# Minibinder mutations against a molybdopterin synthase sulfur carrier subunit

The target was the molybdopterin synthase sulfur carrier subunit from Planctomycetota.

Target sequence: MQDNAMQIDPTPLARGNATLRISLFAGMADLAGCRAVEIEWAGGSVALLRSSLAAALPAIEPLLGRSAVAVGGVYATNEATVPCDAEVAIIPPVSGG

Starting binder sequence: SIIELIVYYKEAIELPGEEAARKGRILQKLIIQALKKLEVEKKDAKLILRLAEKHRRKIRREGVNNPDFKRTMKEFLEALEEFIAQN

All structures and binding effects described here were computed, not measured.

## Round 1: K23D+L30V

On the binder's second helix, Lys23 lay against target Phe25 and hydrogen-bonded to the target's Leu24 backbone, while Leu30 sat among target Ala70, Gly73, Val74, Tyr75 and Ile91. With K23D+L30V, the predicted hold on the target was neither clearly tighter nor looser, and the starting design remained the running best.

Asp23 traded the hydrogen bond for a salt bridge to target Arg35, and the shorter Val30 no longer reached target Ala70 or Val74. A gain in charge pairing may have offset a loss of packing.

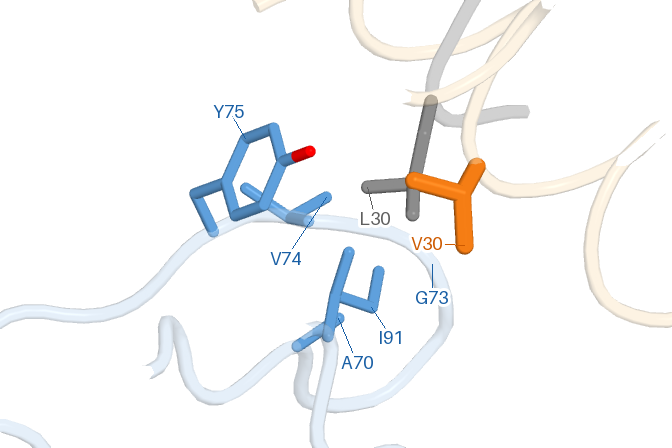
L30V beside target Ala70, Gly73, Val74, Tyr75 and Ile91, with the old side chain gray, the new one orange and target residues blue. These views use one predicted model apiece and draw its polar contacts as dashes; some don't hold up in repeat predictions, and the text doesn't count them.

## Round 2: E19Y+I26N

Both mutations fell on the second helix, where Glu19 touched target Arg35 and Ile26 rested on target Glu87 and Ala89. Where E19Y+I26N was made, computed affinity fell steeply, and the pair was dropped.

The variant could not be placed reliably on the target. Putting polar asparagine at a hydrophobic contact was a plausible cause, though Tyr19 may have contributed.

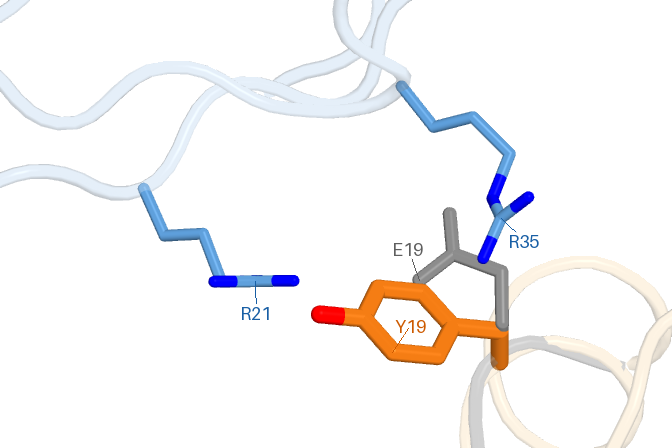
E19Y laid onto the earlier design's pose, near target Arg21 and Arg35.

## Round 3: E4V+K23E

Glu4, on the binder's first helix, touched target Val94 and hydrogen-bonded to its backbone. Binder Lys23 contacted target Phe25 and the Leu24 backbone. The E4V+K23E variant showed greatly improved predicted binding and became the running best.

Val4 stayed against target Val94 without the hydrogen bond. Glu23 gave up the bond to target Leu24, kept Phe25 and formed a salt bridge with Arg35. Matching valine to valine and an acid to arginine could both have helped, but neither mutation was tested alone.

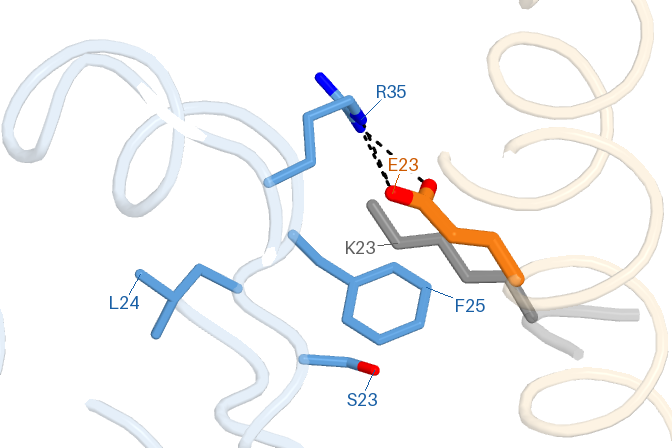
K23E with target Ser23, Leu24, Phe25 and Arg35.

## Round 4: L5V+Y8I+L15D

On the first helix, Leu5 only grazed target Tyr75 and Ile91, whereas Tyr8 spanned target Phe25, Ala26, Ile91, Pro92 and Val94 and hydrogen-bonded to the Pro92 backbone. Leu15, in the binder's following loop, touched target Arg35. After L5V+Y8I+L15D, the binder showed a large loss in modelled affinity, so the running best stood.

Val5 remained marginal, and Ile8 reached only target Phe25 and Ala26. New salt bridges joined binder Asp15 to target Arg35 and binder Glu19 to target Arg21, but they probably could not repay the loss of the tyrosine.

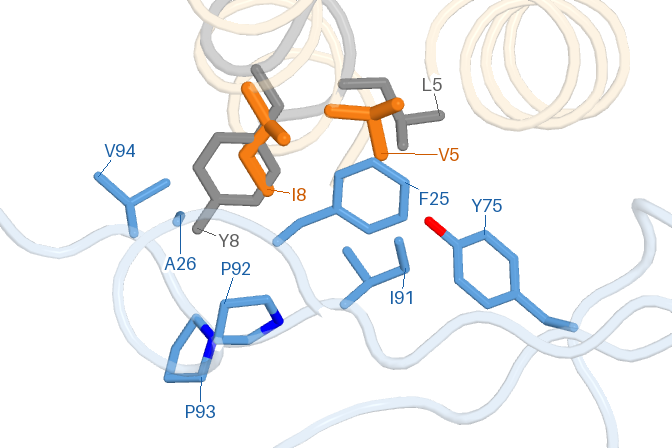
Y8I and L5V with target Phe25, Ala26, Tyr75 and Ile91 through Val94.

## Round 5: E11H+E23R+L30N

Binder Glu11 brushed target Ala26, binder Glu23 engaged target Phe25 and Arg35, and binder Leu30 filled the site around target Tyr75 and Ile91. All told, the E11H+E23R+L30N variant was predicted to bind far more weakly and was set aside.

No dependable bound structure emerged. Arg23 would have faced the like charge of target Arg35, and Asn30 would have put an amide into a largely nonpolar site, so either could have been responsible.

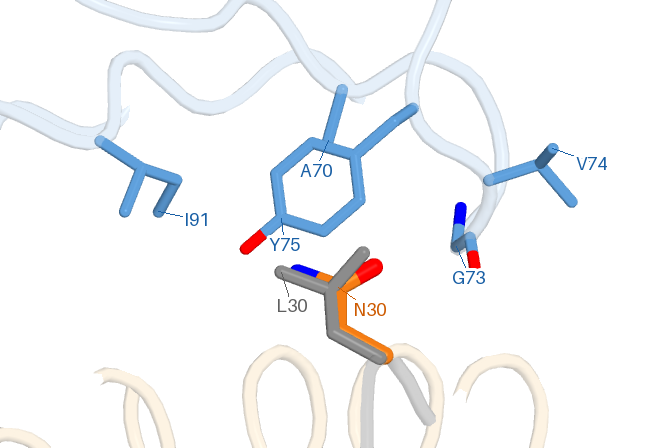
L30N laid onto the earlier design's pose, among target Ala70, Gly73, Val74, Tyr75 and Ile91.

## Round 6: V4N+L30F

Binder Val4 rested on target Val94, and binder Leu30 lay between target Ala70, Ile91 and the Gly73 to Tyr75 loop. Introducing V4N+L30F sharply lowered predicted affinity, and neither mutation was kept.

The binding geometry became uncertain. The phenyl ring may have been too bulky for the leucine's site, and Asn4 may have been a poor partner for a valine.

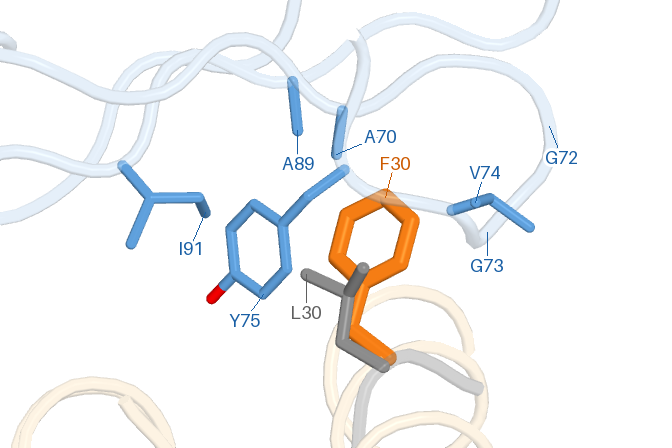
L30F with target Ala70, Gly72 through Tyr75, Ala89 and Ile91.

## Round 7: I3R

Ile3, near the start of the binder's first helix, had no lasting contact with the target. The change to arginine left the computed hold about the same and was not carried forward.

Arg3 made no steady contact either, which probably explained the tolerance. A salt bridge appeared between binder Glu18 and target Arg21 without evident benefit.

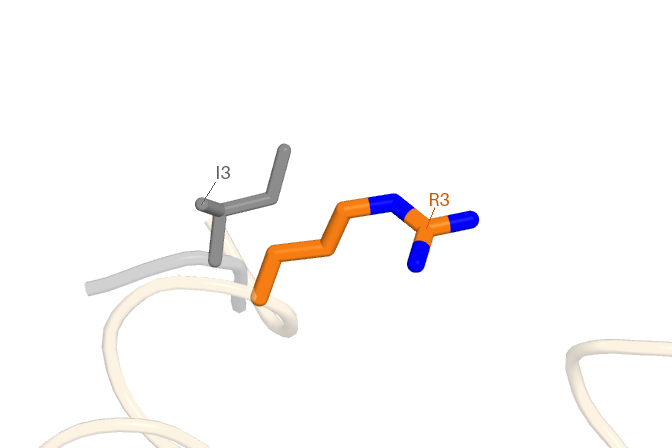
I3R, with no target residue close enough to be drawn.

## Round 8: Y8F+I26Y

Binder Tyr8 reached from target Phe25 to Val94 and hydrogen-bonded to the Pro92 backbone, while binder Ile26 touched target Phe25, Glu87 and Ala89. With Y8F+I26Y in place, predicted affinity dropped a long way, and the running best was retained.

The modelled complex was too uncertain to read contacts from. Phe8 lacked the hydroxyl needed for a side-chain hydrogen bond, and Tyr26 added considerable bulk. Either might have unsettled the interface.

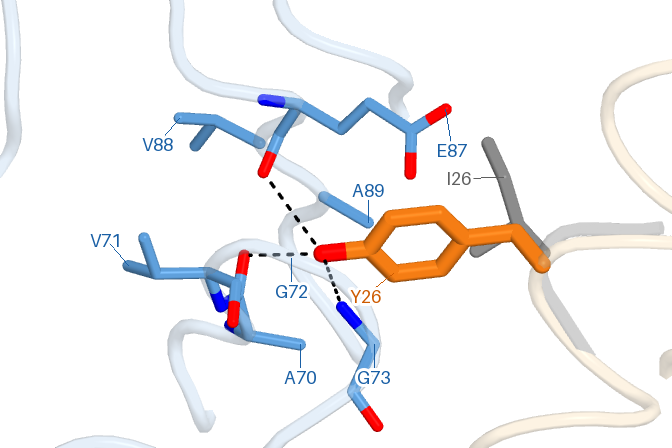
I26Y with target Ala70 through Gly73 and Glu87 through Ala89.

## Round 9: E23K+I26Q

Binder Glu23 paired with target Arg35, and binder Ile26 covered target Phe25, Glu87 and Ala89. The E23K+I26Q variant showed reduced predicted binding and was discarded.

Lys23 touched target Ser23 and Phe25 and hydrogen-bonded to the backbones of Leu24 and Arg35. Gln26 bonded to target Ser23 and the Val88 backbone, keeping Glu87 but leaving Phe25 and Ala89. The added hydrogen bonds seemed worth less than the salt bridge and nonpolar packing they replaced.

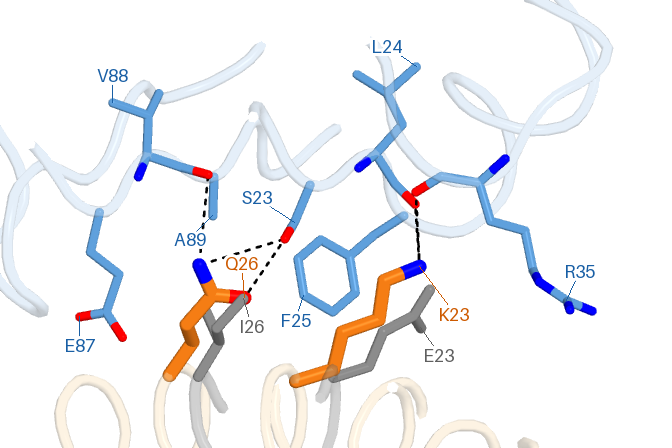
I26Q and E23K with target Ser23 through Phe25, Arg35 and Glu87 through Ala89.

## Round 10: Y8L

Binder Tyr8 contacted target Phe25, Ala26, Ile91, Pro92 and Val94, with a hydrogen bond to the Pro92 backbone. After Y8L, the binder showed a computed loss in affinity relative to the running best, so tyrosine stayed.

Leu8 retained only target Phe25. As a lone mutation, this suggested that hydrophobicity was not enough here: the site appeared to need the ring's reach, the hydroxyl or both.

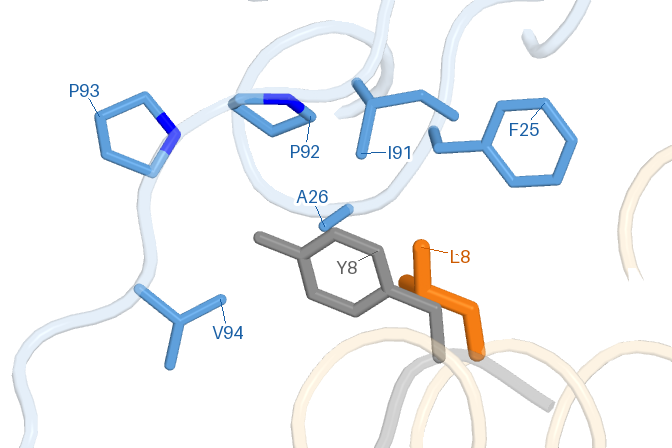
Y8L with target Phe25, Ala26 and Ile91 through Val94.

## Round 11: L27R

Leu27, on the binder's second helix, leaned against target Phe25. Overall, the L27R variant bound much more weakly in the prediction and was rejected.

It had no trustworthy placement on the target. A long, charged side chain was probably costly to bury where leucine had met the aromatic ring.

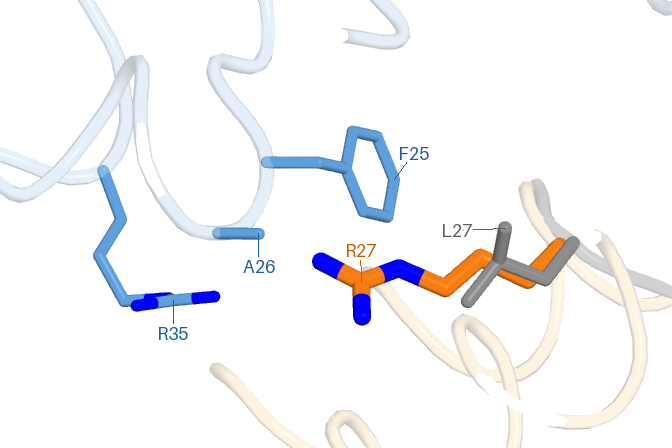
L27R laid onto the earlier design's pose, near target Phe25, Ala26 and Arg35.

## Round 12: E19R

In the running best, binder Glu19 made only glancing contact with target Arg35. Introducing E19R lowered modelled affinity by a wide margin, and glutamate was kept.

Arg19 merely skimmed target Asn4 and Arg35, so the contacts did not explain the loss. Reversing a charge near target Arg21 and Arg35 may have caused repulsion at a distance.

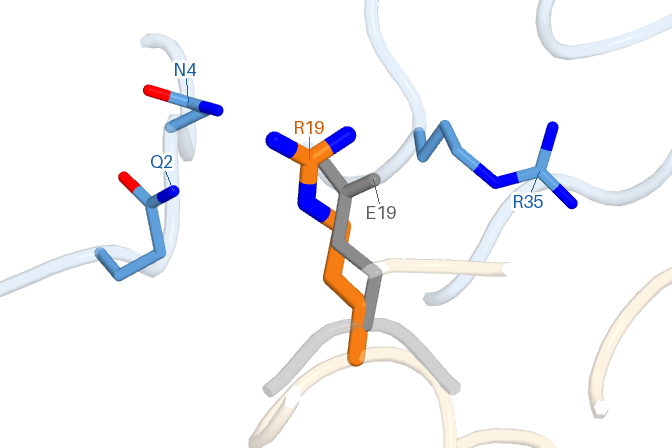
E19R with target Gln2, Asn4 and Arg35.

## Round 13: L30Y

Binder Leu30 nestled among target Ala70, Gly73, Val74, Tyr75 and Ile91. The effect of L30Y was a far looser predicted hold, and the running best was unchanged.

No reliable binding mode was found. Together with the phenylalanine variant of round 6, this lone mutation suggested that the site had too little room for an aromatic ring.

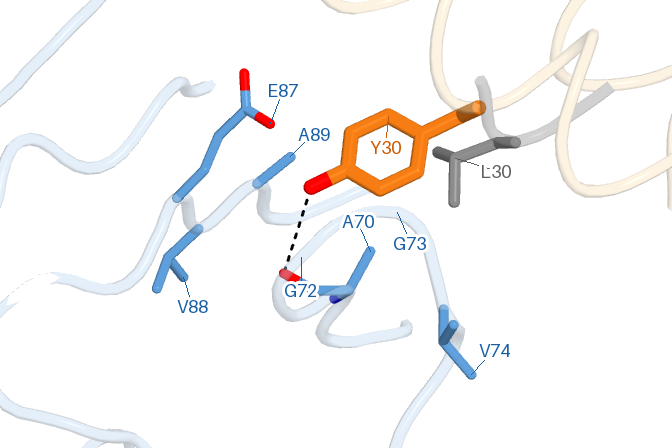
L30Y with target Ala70, Gly72 through Val74 and Glu87 through Ala89.

## Round 14: E23K+K29L

On the second helix, Glu23 formed a salt bridge with target Arg35, and Lys29 formed one with target Glu87 while touching target Gly73. Where E23K+K29L was made, predicted affinity fell heavily, and the pair was dropped.

Lys23 kept target Phe25 and bonded to the Leu24 and Arg35 backbones, while Leu29 kept only target Gly73. Binder Ile26 also lost target Phe25. The broken salt bridges were the likely cost, even though binder Glu19 took over the pairing with target Arg35.

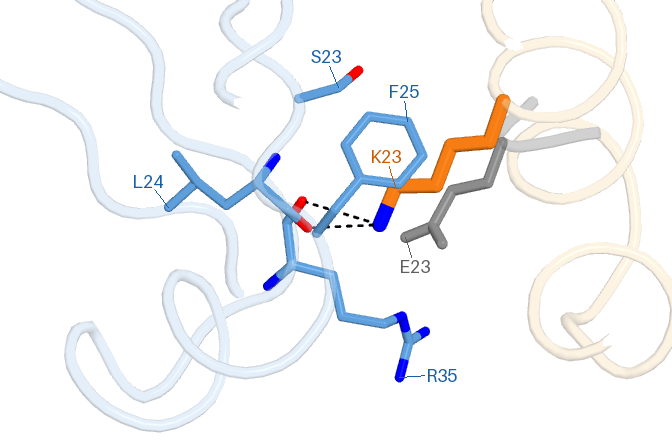
E23K with target Ser23, Leu24, Phe25 and Arg35.

## Round 15: E23Q+L27G+K29E

Binder Glu23 and Lys29 paired with target Arg35 and Glu87 respectively, and binder Leu27 touched target Phe25. The E23Q+L27G+K29E variant showed greatly reduced computed binding and was not adopted.

Gln23 met target Ser23, Phe25 and the Leu24 backbone, Gly27 scarcely reached target Phe25, and Glu29 retained only target Gly73. Binder Glu19 gained a salt bridge to target Arg21 and a hydrogen bond to target Ser23. The lost charge pairs and packing probably outweighed these, and glycine may also have destabilized the helix.

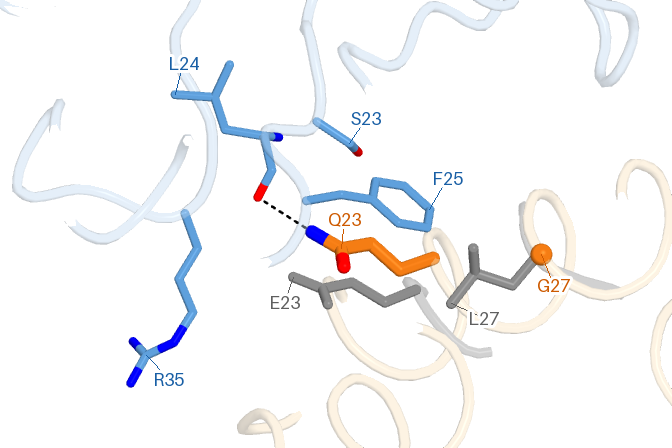
E23Q and L27G with target Ser23, Leu24, Phe25 and Arg35.

## Round 16: Q33N

Gln33, farther along the binder's second helix, lay against target Val74. After Q33N, the binder showed a gain in predicted affinity and became the running best.

Asn33 exchanged that contact for a hydrogen bond to the backbone of target Gly73. Being a methylene shorter may have put its amide at a better distance from this loop.

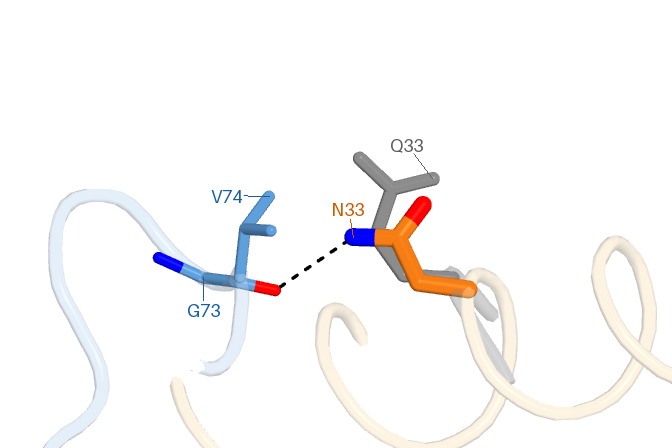
Q33N with target Gly73 and Val74.

## Round 17: V7I+A12V+L38G

Val7 and Ala12 on the binder's first helix, and Leu38 in a binder loop, all lacked steady target contacts. All told, the V7I+A12V+L38G variant was predicted to bind more strongly, and it took over as the running best.

Ile7 now reached target Val94, and Val12 reached target Phe25, while Gly38 made no lasting contact. Binder Arg22 settled against target Arg21 and lost a hydrogen bond to target Ser23, and packing against target Arg35 passed from binder Glu19 to Glu23. The slightly larger side chains plausibly extended the hydrophobic interface, though no mutation was isolated.

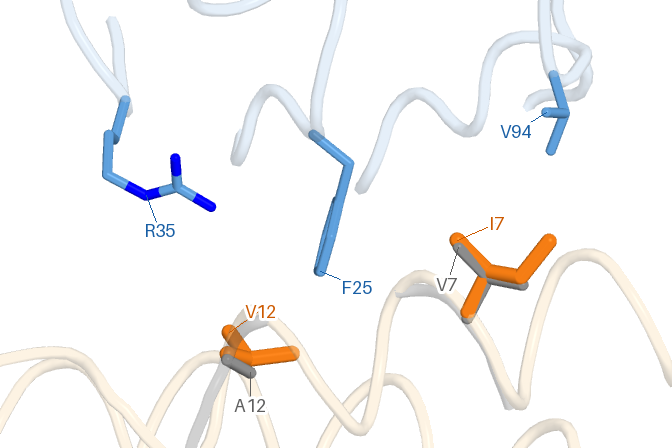
A12V and V7I with target Phe25, Arg35 and Val94.

## Round 18: I26F+L27F

Binder Ile26 and Leu27 both touched target Phe25, with Ile26 also covering target Glu87 and Ala89. Introducing I26F+L27F greatly lowered computed affinity, and the running best stood.

Phe26 gained target Ser23 and Val88 but left Phe25, and Phe27 added target Ile91. Meanwhile binder Glu23 lost its packing and salt bridge with target Arg35, bonding to target Ser23 instead, and binder Leu30 lost target Ile91. The rings appeared to make their contacts at their neighbors' expense.

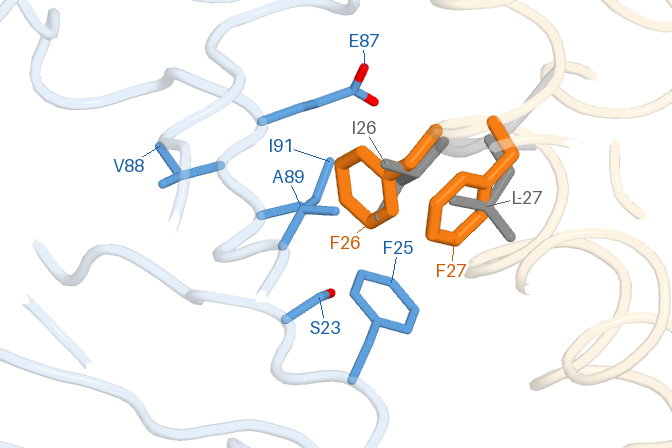
I26F and L27F with target Ser23, Phe25, Glu87 through Ala89 and Ile91.

## Round 19: I26Y+K29H

Binder Ile26 rested on target Phe25, Glu87 and Ala89, and binder Lys29 touched target Gly73 and paired with Glu87. With I26Y+K29H, predicted affinity slid far below that of the running best, and the variant was set aside.

Tyr26 added target Ser23 and Val88, but His29 only brushed target Gly73 and Glu87, without a salt bridge. Binder Glu23 again switched from target Arg35 to Ser23, suggesting that a ring at position 26 disturbed that charge pair too.

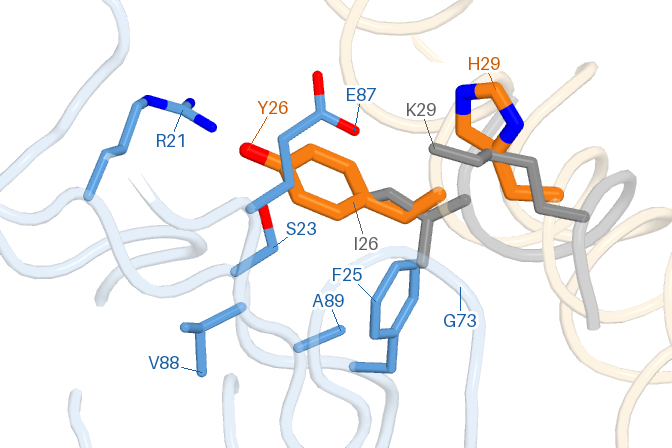
I26Y and K29H with target Arg21, Ser23, Phe25, Gly73 and Glu87 through Ala89.

## Final design: E4V+V7I+A12V+K23E+Q33N+L38G

The best design overall combined the mutations of rounds 3, 16 and 17. It was predicted to bind far better than the start, with a confidently modelled interface.

Final binder sequence: SIIVLIIYYKEVIELPGEEAAREGRILQKLIINALKKGEVEKKDAKLILRLAEKHRRKIRREGVNNPDFKRTMKEFLEALEEFIAQN

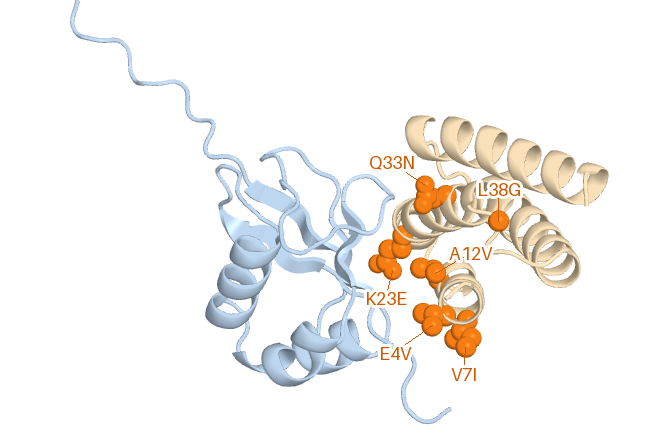
The whole final complex, with the target pale blue, the binder pale orange and side chains that differ from the start as orange spheres.

## What the predictions favored

On the binder's first helix, the predictions favored tyrosine at position 8, which in the final design lay along target Ala26, Ile91, Pro92 and Val94 and hydrogen-bonded to the Pro92 and Pro93 backbones. Around it sat modest hydrophobic side chains: Val4 and Ile7 against target Val94, and Val12 against target Phe25.

On the second helix, they favored aliphatic Ile26, Leu27 and Leu30 over the target surface formed by Phe25, Ala89, Ile91 and the Gly73 to Tyr75 loop. Complementary charges flanked this patch, with binder Glu23 facing target Arg35 and binder Arg25 and Lys29 facing target Glu87. Asparagine was preferred to glutamine at position 33, although its hydrogen bond was not among the final design's contacts.

The clearest things to avoid, each predicted to weaken binding on its own, were leucine at binder position 8, arginine at 19 or 27, and tyrosine at 30. Combined mutations also argued against aromatic or polar residues at 26 and against giving up the acid at 23 or the base at 29. Extra contacts elsewhere did not rescue predicted affinity in variants that disturbed this packing and its flanking salt bridges.